# A nanobody against a Psychromonas DUF2218 protein

The target, a DUF2218 domain-containing protein from Psychromonas: MHNSKTLIKSEHAGRYLQTLCKHFSRKVPAEWDQQAGKVNFAMGECKLTYLKEANALALYCSADSQDKLSTIQRILEQHVTMLSRRETISMVWSNT

The starting nanobody: QVQLVESGGGLVQAGGSLRLSCTASGRTFDINVWAWFRQAPGKEREFLATVFKYGPPLYYMDSVKGRFTISRDKGKNTVYLQMDSLKPEDTAVYYCTAYGRFGSSEEYWGQGTQVTVSS

Computed backbone of the complex, before any changes:
């Protein structure tokens, strides 16, 4: 079991939760509400938690190998980059 | 239902240290993320630090980085904020918060504890 986590700080963090989950739900199982979400990629999962008062979205990803985990991280980074074209977001992952 | 109880606030001299504690009771298995905030009179609330249920700290506000440490007791549903090298500008009410996982719409807050740093 390999885990990684990151925090996205943005005034748009709630919108990013909605947009990421809606986007991925077209291809993979995903469930979400206004405060949290879960995306089940083929190679692992990502849990999303919206910290409303912090203007932040916390991501917690899990996979059964480092290669699979790295793939999930890359997918999420690409999509966050596309969603945040008007702001600079740095996604720094912390592995556990 | 989760209740958060904070302790450890008080009066301290500049350069001193305090350790804040926040213990959760109730249905604590739903807690996924812990955070600390503070708010001084007339100022906006500041997001200080956060940590997932497992693993190392995820974030510190720049002005406290290196001085404050968020940590947790894995077995006791308790989060801590160790505050070292305290400055008068750290004077504020400090709030513990907890956030649930998917399927829970609950955001939990402690009552706040006053920290006063005198010069």
């Amino acid at each position: 079991m390999h885990n990684s986590k990151t925090l996205i700080k943005s005034e748009h963090a709630g919108r990013y939760l909605q947009t990421l989950c809606k986007h991925f739900s077209r291809k993979v199982p995903a469930e979400w509400d206004q405060q949290a979400g879960k995306v089940n990629f083929a190679m692992g999962e990502c849990k999303l938690t919206y910290l409303k008062e912090a203007n932040a979205l916390a991501l917690y990803c899990s996979a059964d190998s480092q290669d699979k985990l790295s793939t999930i991280q890359r997918i999420l980074e690409q999509h966050v980059t596309m969603l945040s074209r008007r702001e600079t977001i740095s996604m720094v992952w912390s592995n556990t | 239902q989760v209740q958060l109880v904070e302790s450890g606030g008080g009066l301290v001299q500049a350069g001193g240290s305090l350790r804040l504690s926040c213990t959760a009771s109730g249905r604590t298995f739903d807690i996924n993320v812990w955070a600390w905030f503070r708010q001084a009179p007339g100022k906006e609330r500041e997001f200080l630090a956060t940590v997932f249920k497992y693993g190392p700290p995820l974030y510190y506000m720049d002005s406290v980085k290196g001085r404050f440490t968020i940590s947790r007791d894995k077995g006791k549903n308790t989060v801590y904020l160790q505050m070292d090298s305290l400055k008068p500008e750290d004077t504020a009410v400090y709030y513990c918060t907890a956030y649930g996982r998917f399927g829970s719409s609950e955001e939990y807050w402690g009552q706040g504890t006053q920290v006063t740093v005198s010069s």

The site spans several target strands and the helical residues Lys52 to Ala54. The nanobody's CDR2 lies against target Lys5 to Leu7 and Ala58 to Tyr60. CDR1 and CDR3 meet target Thr49 and Leu51, and CDR3 also reaches Glu31, Trp32 and Ala36. The framework covers target Glu53 and Ala54.

All structures and outcomes here come from computation, with nothing measured. Numbering runs sequentially along each chain, without an antibody scheme. Every change is made in the incumbent, the best nanobody so far.

## CDR3 and the neighbouring loops

In which direction does Pro56Ser + Arg101Leu + Phe102Tyr shift binding?

Prediction: Upward, and this design becomes the incumbent. In CDR2, Pro56 only rested on target Lys5, whereas Ser56 hydrogen-bonds to Lys5 and Thr96. In CDR3, Tyr102 keeps the aromatic packing and extends it to target Asp33 and Gly37, while Leu101 remains peripheral. The added contacts plausibly help, but the credit belongs to the set.

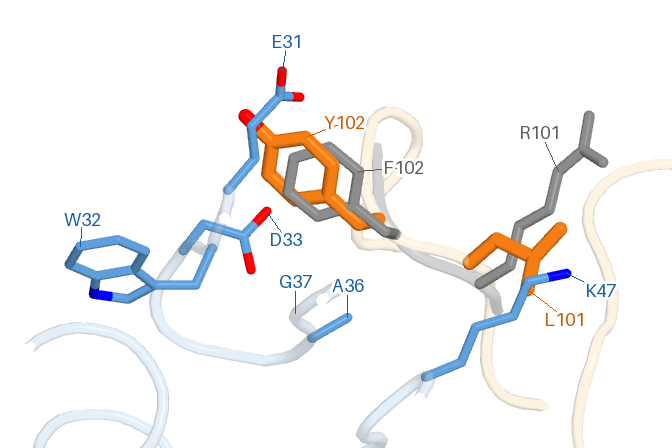
Phe102Tyr and Arg101Leu near target Glu31, Trp32, Ala36 and Lys47, with old side chains gray, new ones orange and target residues blue. Throughout, dashed lines are the polar contacts of just the one model drawn; the description keeps to bonds found in a majority of the models.

Is binding increased, decreased or unchanged by Tyr99Phe + Gly100Asp + Gly103Ala?

Prediction: Greatly decreased, with no reliable docking. Tyr99 lay on target Thr49 and Leu51, while both glycines only grazed the target. Glycine permits backbone shapes that other residues resist, so CDR3 may be distorted, though the lost hydroxyl could also matter.

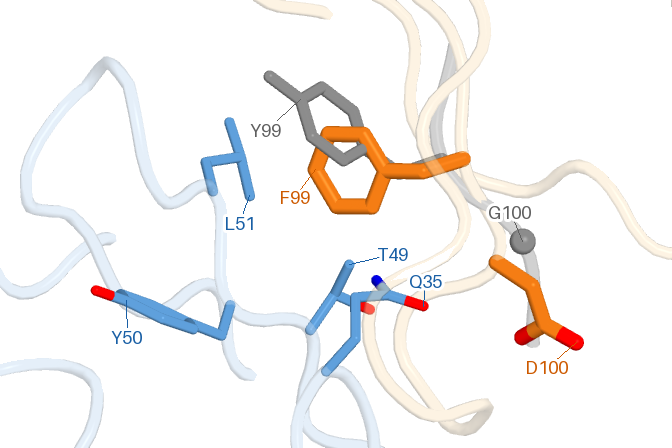
Tyr99Phe and Gly100Asp laid onto the earlier pose, near target Gln35, Thr49 and Leu51.

Which way does affinity move with Ser56Ala + Tyr99Ser + Gly100Thr?

Prediction: Steeply downward, leaving no trustworthy complex. Alanine's side chain cannot make Ser56's hydrogen bonds, serine cannot cover target Leu51 as a ring does, and threonine restricts the backbone. Any of these could be responsible.

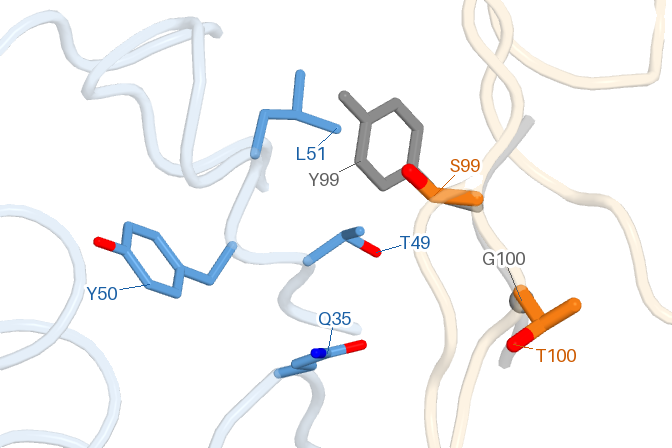
Tyr99Ser and Gly100Thr near target Gln35, Thr49 and Leu51.

Which binds more tightly, the Ile31Asn design or the incumbent?

Prediction: The incumbent, by far; the new design cannot be placed reliably. Ile31, in CDR1, has no lasting contact with the target, so contacts do not explain this. Its hydrophobic side chain may support the nanobody's own loops.

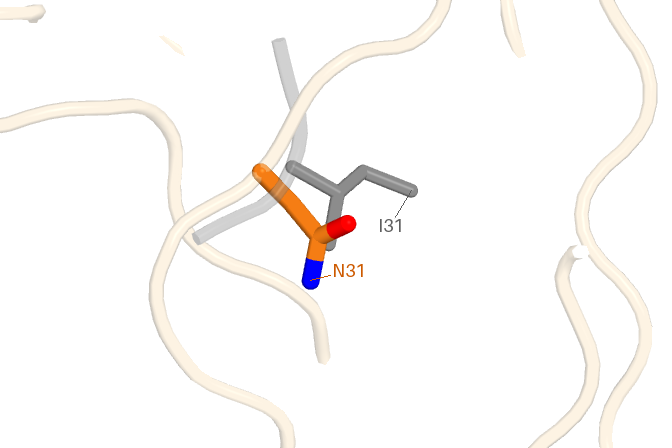
Ile31Asn laid onto the earlier pose, with no target residue close enough to draw.

Does Gly100Asn + Tyr102Ala + Glu106Tyr compromise recognition, improve it or leave it alone?

Prediction: Recognition is severely compromised, and the docking is uncertain. Alanine removes the ring that covered target Glu31 to Asp33, Ala36 and Gly37. That is a likely cost, but Gly100 and Glu106, which both brushed target Gln35, change too.

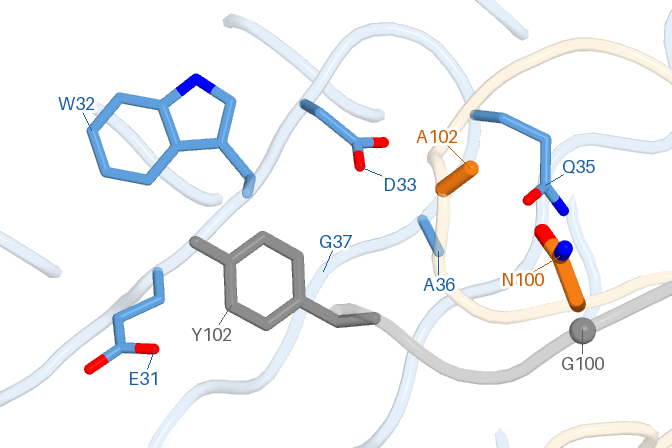
Tyr102Ala and Gly100Asn laid onto the earlier pose, near target Glu31, Trp32, Gln35 and Ala36.

What direction does binding take with Tyr99Phe + Gly100Val + Tyr102Arg?

Prediction: Sharply downward, with no dependable fit. Arginine might seem suited to the target's acidic Glu31 and Asp33, but a flexible, charged chain may replace a packed ring poorly. Changes at 99 and 100 again prevent assigning blame.

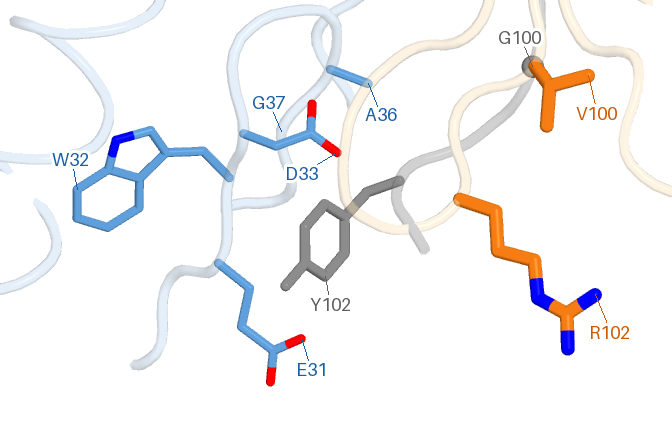
Tyr102Arg and Gly100Val laid onto the earlier pose, near target Glu31, Trp32 and Asp33.

## The face of the target's strands

How would you classify the effect of Val33Leu on binding?

Prediction: Greatly increased, giving a new incumbent. This CDR1 residue packs against target Thr49 and Leu51 both before and after, and the nanobody's Thr50 loses its contact with target Leu7. With no new partners to explain the gain, the likely reason is that leucine's extra carbon fills the same nonpolar patch more snugly.

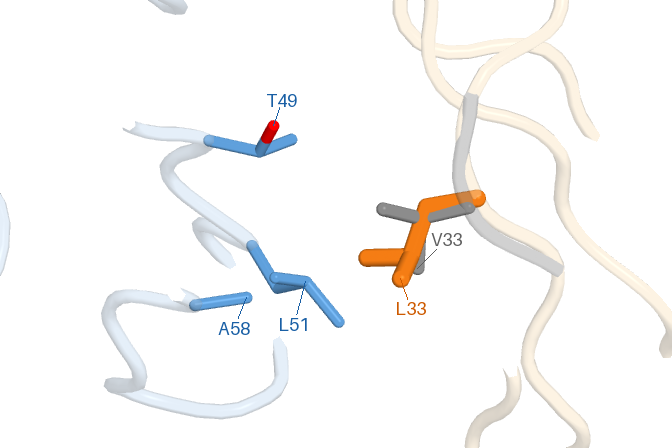
Val33Leu beside target Thr49, Leu51 and Ala58.

Where does affinity go with Tyr54Asn + Tyr99Leu + Tyr102His?

Prediction: Far down, without a credible binding mode. Tyr54, in CDR2, only skimmed target Tyr60, but Tyr99 and Tyr102 were both well seated. Leucine and histidine are smaller and may fail to cover those two surfaces.

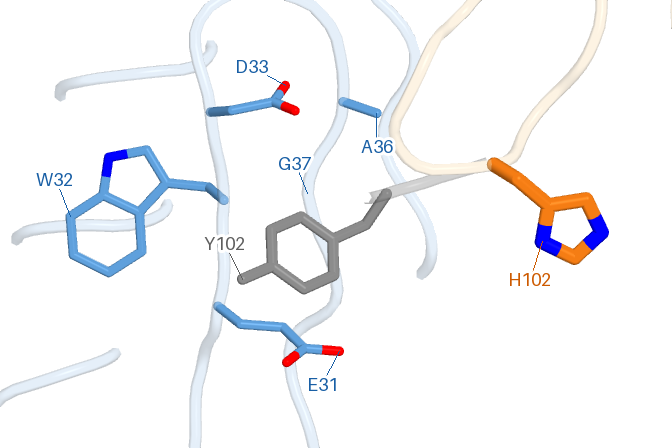
Tyr102His near target Glu31, Trp32, Asp33 and Ala36.

Between Phe52Met + Ser56Asp + Leu58Tyr and the incumbent, which holds the target more tightly?

Prediction: The incumbent, by a wide margin, with no reliable placement for the new design. Phe52 lay on target Lys5, Ala58 and Tyr60, Ser56 bonded to Lys5, and Leu58 ran along Lys5 to Leu7. Aspartate could in principle pair with the lysine, but reshaping both hydrophobic side chains may outweigh any such benefit.

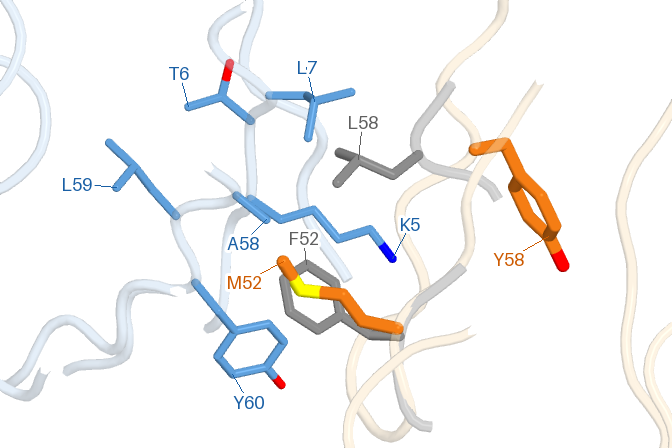
Phe52Met and Leu58Tyr near target Lys5, Leu7, Ala58 and Tyr60.

## Around the target's Asp33 and Tyr60

What does Gly103Pro + Ser105Gln do to recognition?

Prediction: It is essentially unaffected, so the incumbent stays. Proline has no backbone NH, and Gly103's backbone hydrogen bond to target Asp33 disappears. Gln105, longer than serine, bonds to Asp33 instead and reaches target Gln35 through its backbone. These effects, along with contacts gained and lost elsewhere, appear to cancel.

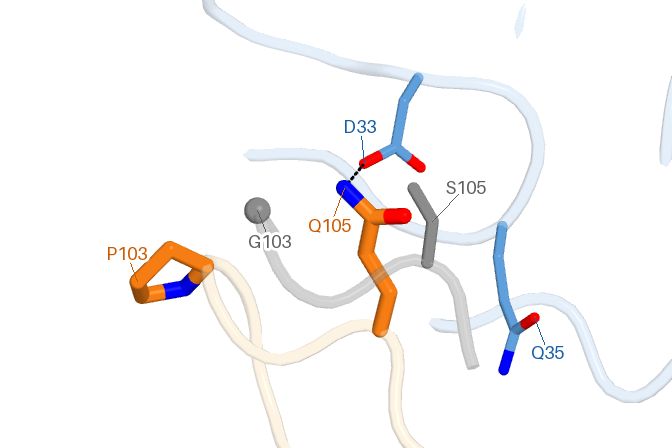
Ser105Gln and Gly103Pro beside target Asp33 and Gln35.

Does binding shift with Tyr54Asp + Ser104Thr, and in which direction?

Prediction: Upward, and this design takes over as incumbent. Asp54 packs and hydrogen-bonds against target Tyr60, which tyrosine hardly reached; a carboxylate is a good acceptor for a phenolic hydroxyl. Ser104 only brushed target Gln35, whereas Thr104 makes a backbone hydrogen bond to Asp33. The nanobody's Tyr102 also gains a bond to target Glu31. Either change, or both, may be responsible.

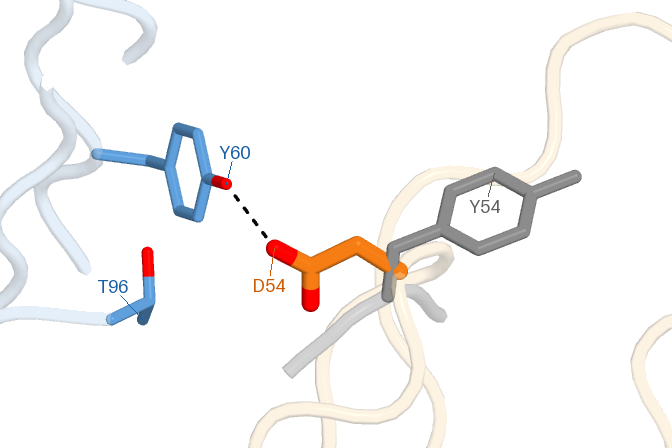
Tyr54Asp beside target Tyr60 and Thr96.

## The margins of the interface

Does Leu58Lys + Glu106Arg + Glu107Thr increase binding, decrease it or leave it unchanged?

Prediction: Roughly unchanged, and the incumbent stays. Lys58 gives up leucine's packing along target Lys5 to Leu7, Thr107 loses glutamate's bonds to the backbone of target Lys52 and Glu53, and position 106 remains marginal. New packing by the nanobody's Leu33, Thr50 and Phe52 may compensate, as may removing a negative charge near target Glu53.

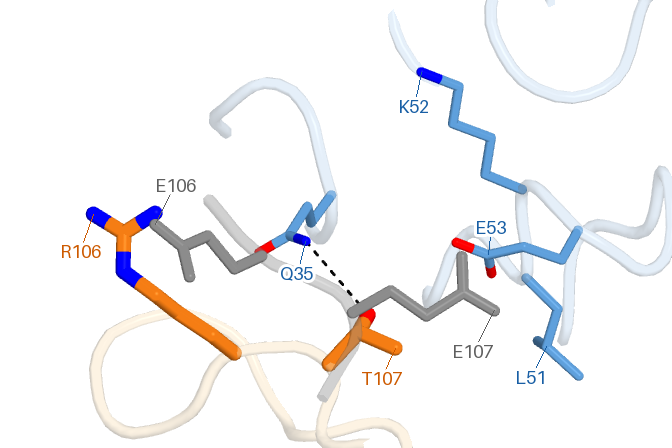
Glu107Thr and Glu106Arg near target Gln35, Lys52 and Glu53.

Which way does Pro57Ile take affinity?

Prediction: Downward. Pro57 only grazes target Lys5, and isoleucine makes no lasting contact. So small a loss explains little; proline's rigidity may instead hold CDR2 in shape.

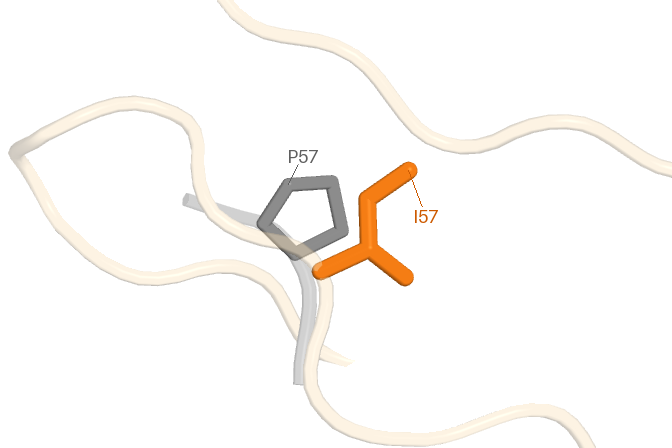
Pro57Ile, with no target residue close enough to draw.

Is Asp54Leu + Thr104Ser or the incumbent the tighter binder?

Prediction: The incumbent. Leucine's side chain cannot hydrogen-bond and scarcely meets target Tyr60, while Ser104 loses the backbone bond to target Asp33. Tyr102's bond to target Glu31 also goes. This mirrors the earlier gain at 54 and 104, without separating the two positions.

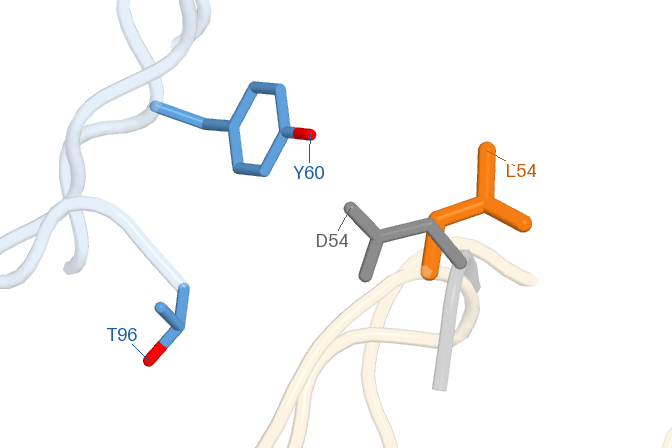
Asp54Leu beside target Tyr60 and Thr96.

How does recognition fare with Phe52Trp + Tyr102Phe + Thr104Ser?

Prediction: It is compromised. Trp52 adds contacts with target Ala58 and Leu59, but Phe102 lacks the hydroxyl that bonded to target Glu31 and no longer packs on Trp32 or Lys38. Ser104 again loses the bond to target Asp33. The extra bulk in CDR2 apparently does not repay the losses in CDR3.

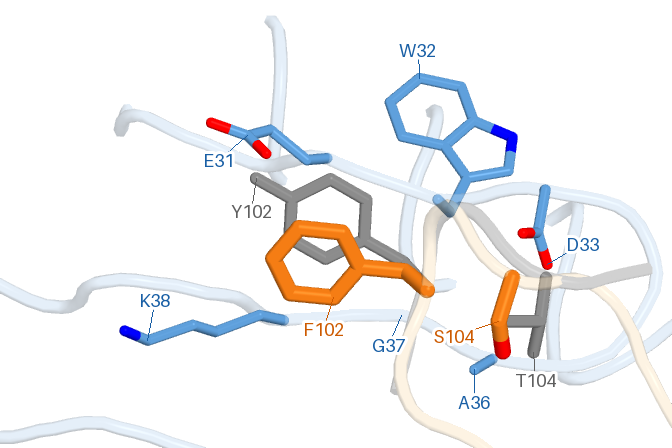
Tyr102Phe and Thr104Ser near target Glu31, Trp32, Asp33 and Lys38.

In which direction, if any, does Ser105Pro move binding?

Prediction: Downward. Serine lightly touched target Asp33 and Gln35, and proline keeps no steady contact. Since glutamine was tolerated here alongside Gly103Pro, the cost may come from proline's constraint on this part of the backbone.

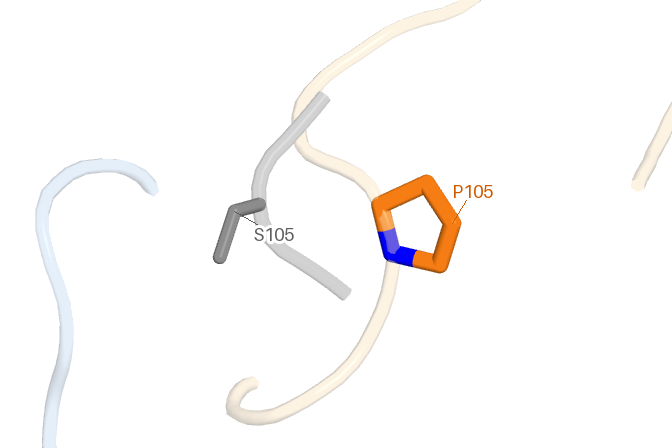
Ser105Pro, with the old binder laid onto the new pose and no target residue close enough to draw.

Is binding raised, lowered or unchanged by Ile31Asn + Pro57Ile + Ser105Pro?

Prediction: Greatly lowered. Position 31 stays clear of the target, while Ile57 and Pro105 merely brush target Lys5 and Gln35. Contacts say little here, but each change was unfavorable alone, possibly through loop shape.

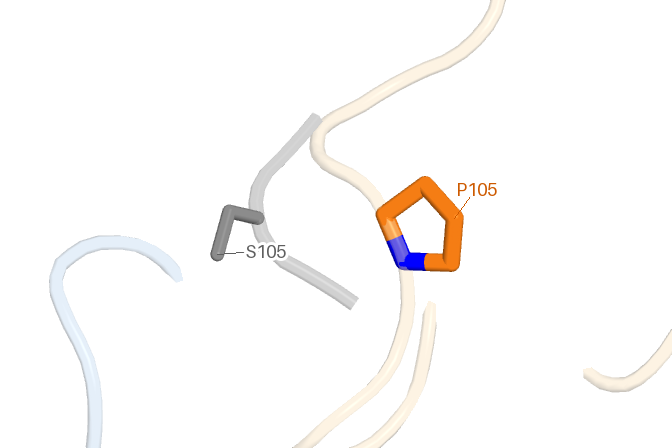
Ser105Pro within the triple change, with the old binder laid onto the new pose and no target residue close enough to draw.

Where does Ile31Asn + Tyr99Phe + Ser105Pro send affinity?

Prediction: Far downward, with no convincing complex. Phenylalanine keeps the ring that lay on target Thr49 and Leu51 and drops only the hydroxyl. Both accompanying changes were costly alone, so this says little about that hydroxyl.

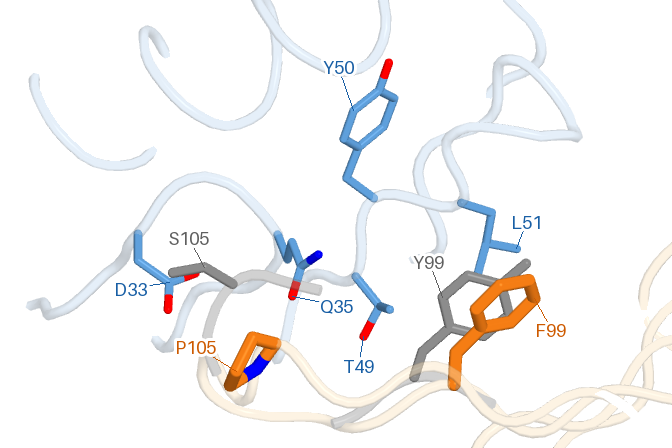
Tyr99Phe and Ser105Pro near target Asp33, Gln35, Thr49 and Leu51.

## What the target wants

The best design carries Val33Leu + Tyr54Asp + Pro56Ser + Arg101Leu + Phe102Tyr + Ser104Thr. It is predicted to bind far better than the starting nanobody, through a confidently modelled interface.

Its sequence: QVQLVESGGGLVQAGGSLRLSCTASGRTFDINLWAWFRQAPGKEREFLATVFKDGSPLYYMDSVKGRFTISRDKGKNTVYLQMDSLKPEDTAVYYCTAYGLYGTSEEYWGQGTQVTVSS

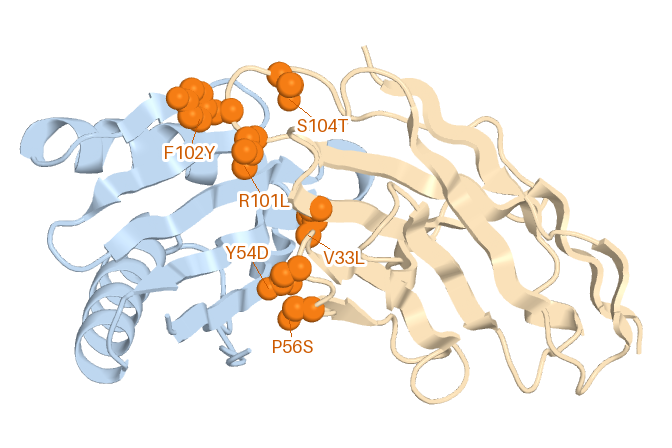
The final complex, with the target pale blue, the binder pale orange and side chains that differ from the start as orange spheres.

The predictions favor nonpolar cover of the target's strands: Leu33 and Tyr99 over target Thr49 and Leu51, and Phe52 against target Lys5 and Tyr60. Leu33 is the one gain traced to a single change. Leu58 adds packing but appears more negotiable. The untested framework contributes Phe37, Phe47 and Trp109, plus a salt bridge from Arg45 to target Glu53.

Around this core, the predictions favor well-placed hydrogen bonds: Asn32 to target Thr49, Asp54 to target Tyr60, Ser56 to target Lys5, Tyr59 to target Lys9, and the backbone of Gly103 and Thr104 to target Asp33. Position 102 seems to suit tyrosine, which supplies both a ring for packing and a hydroxyl for target Glu31.

The predictions disfavor Ile31Asn, Pro57Ile and Ser105Pro, although these positions touch the target little or not at all. Every design that replaces Tyr99, Gly100 or Tyr102 also fares worse, always alongside other changes, so keeping those residues is the cautious choice.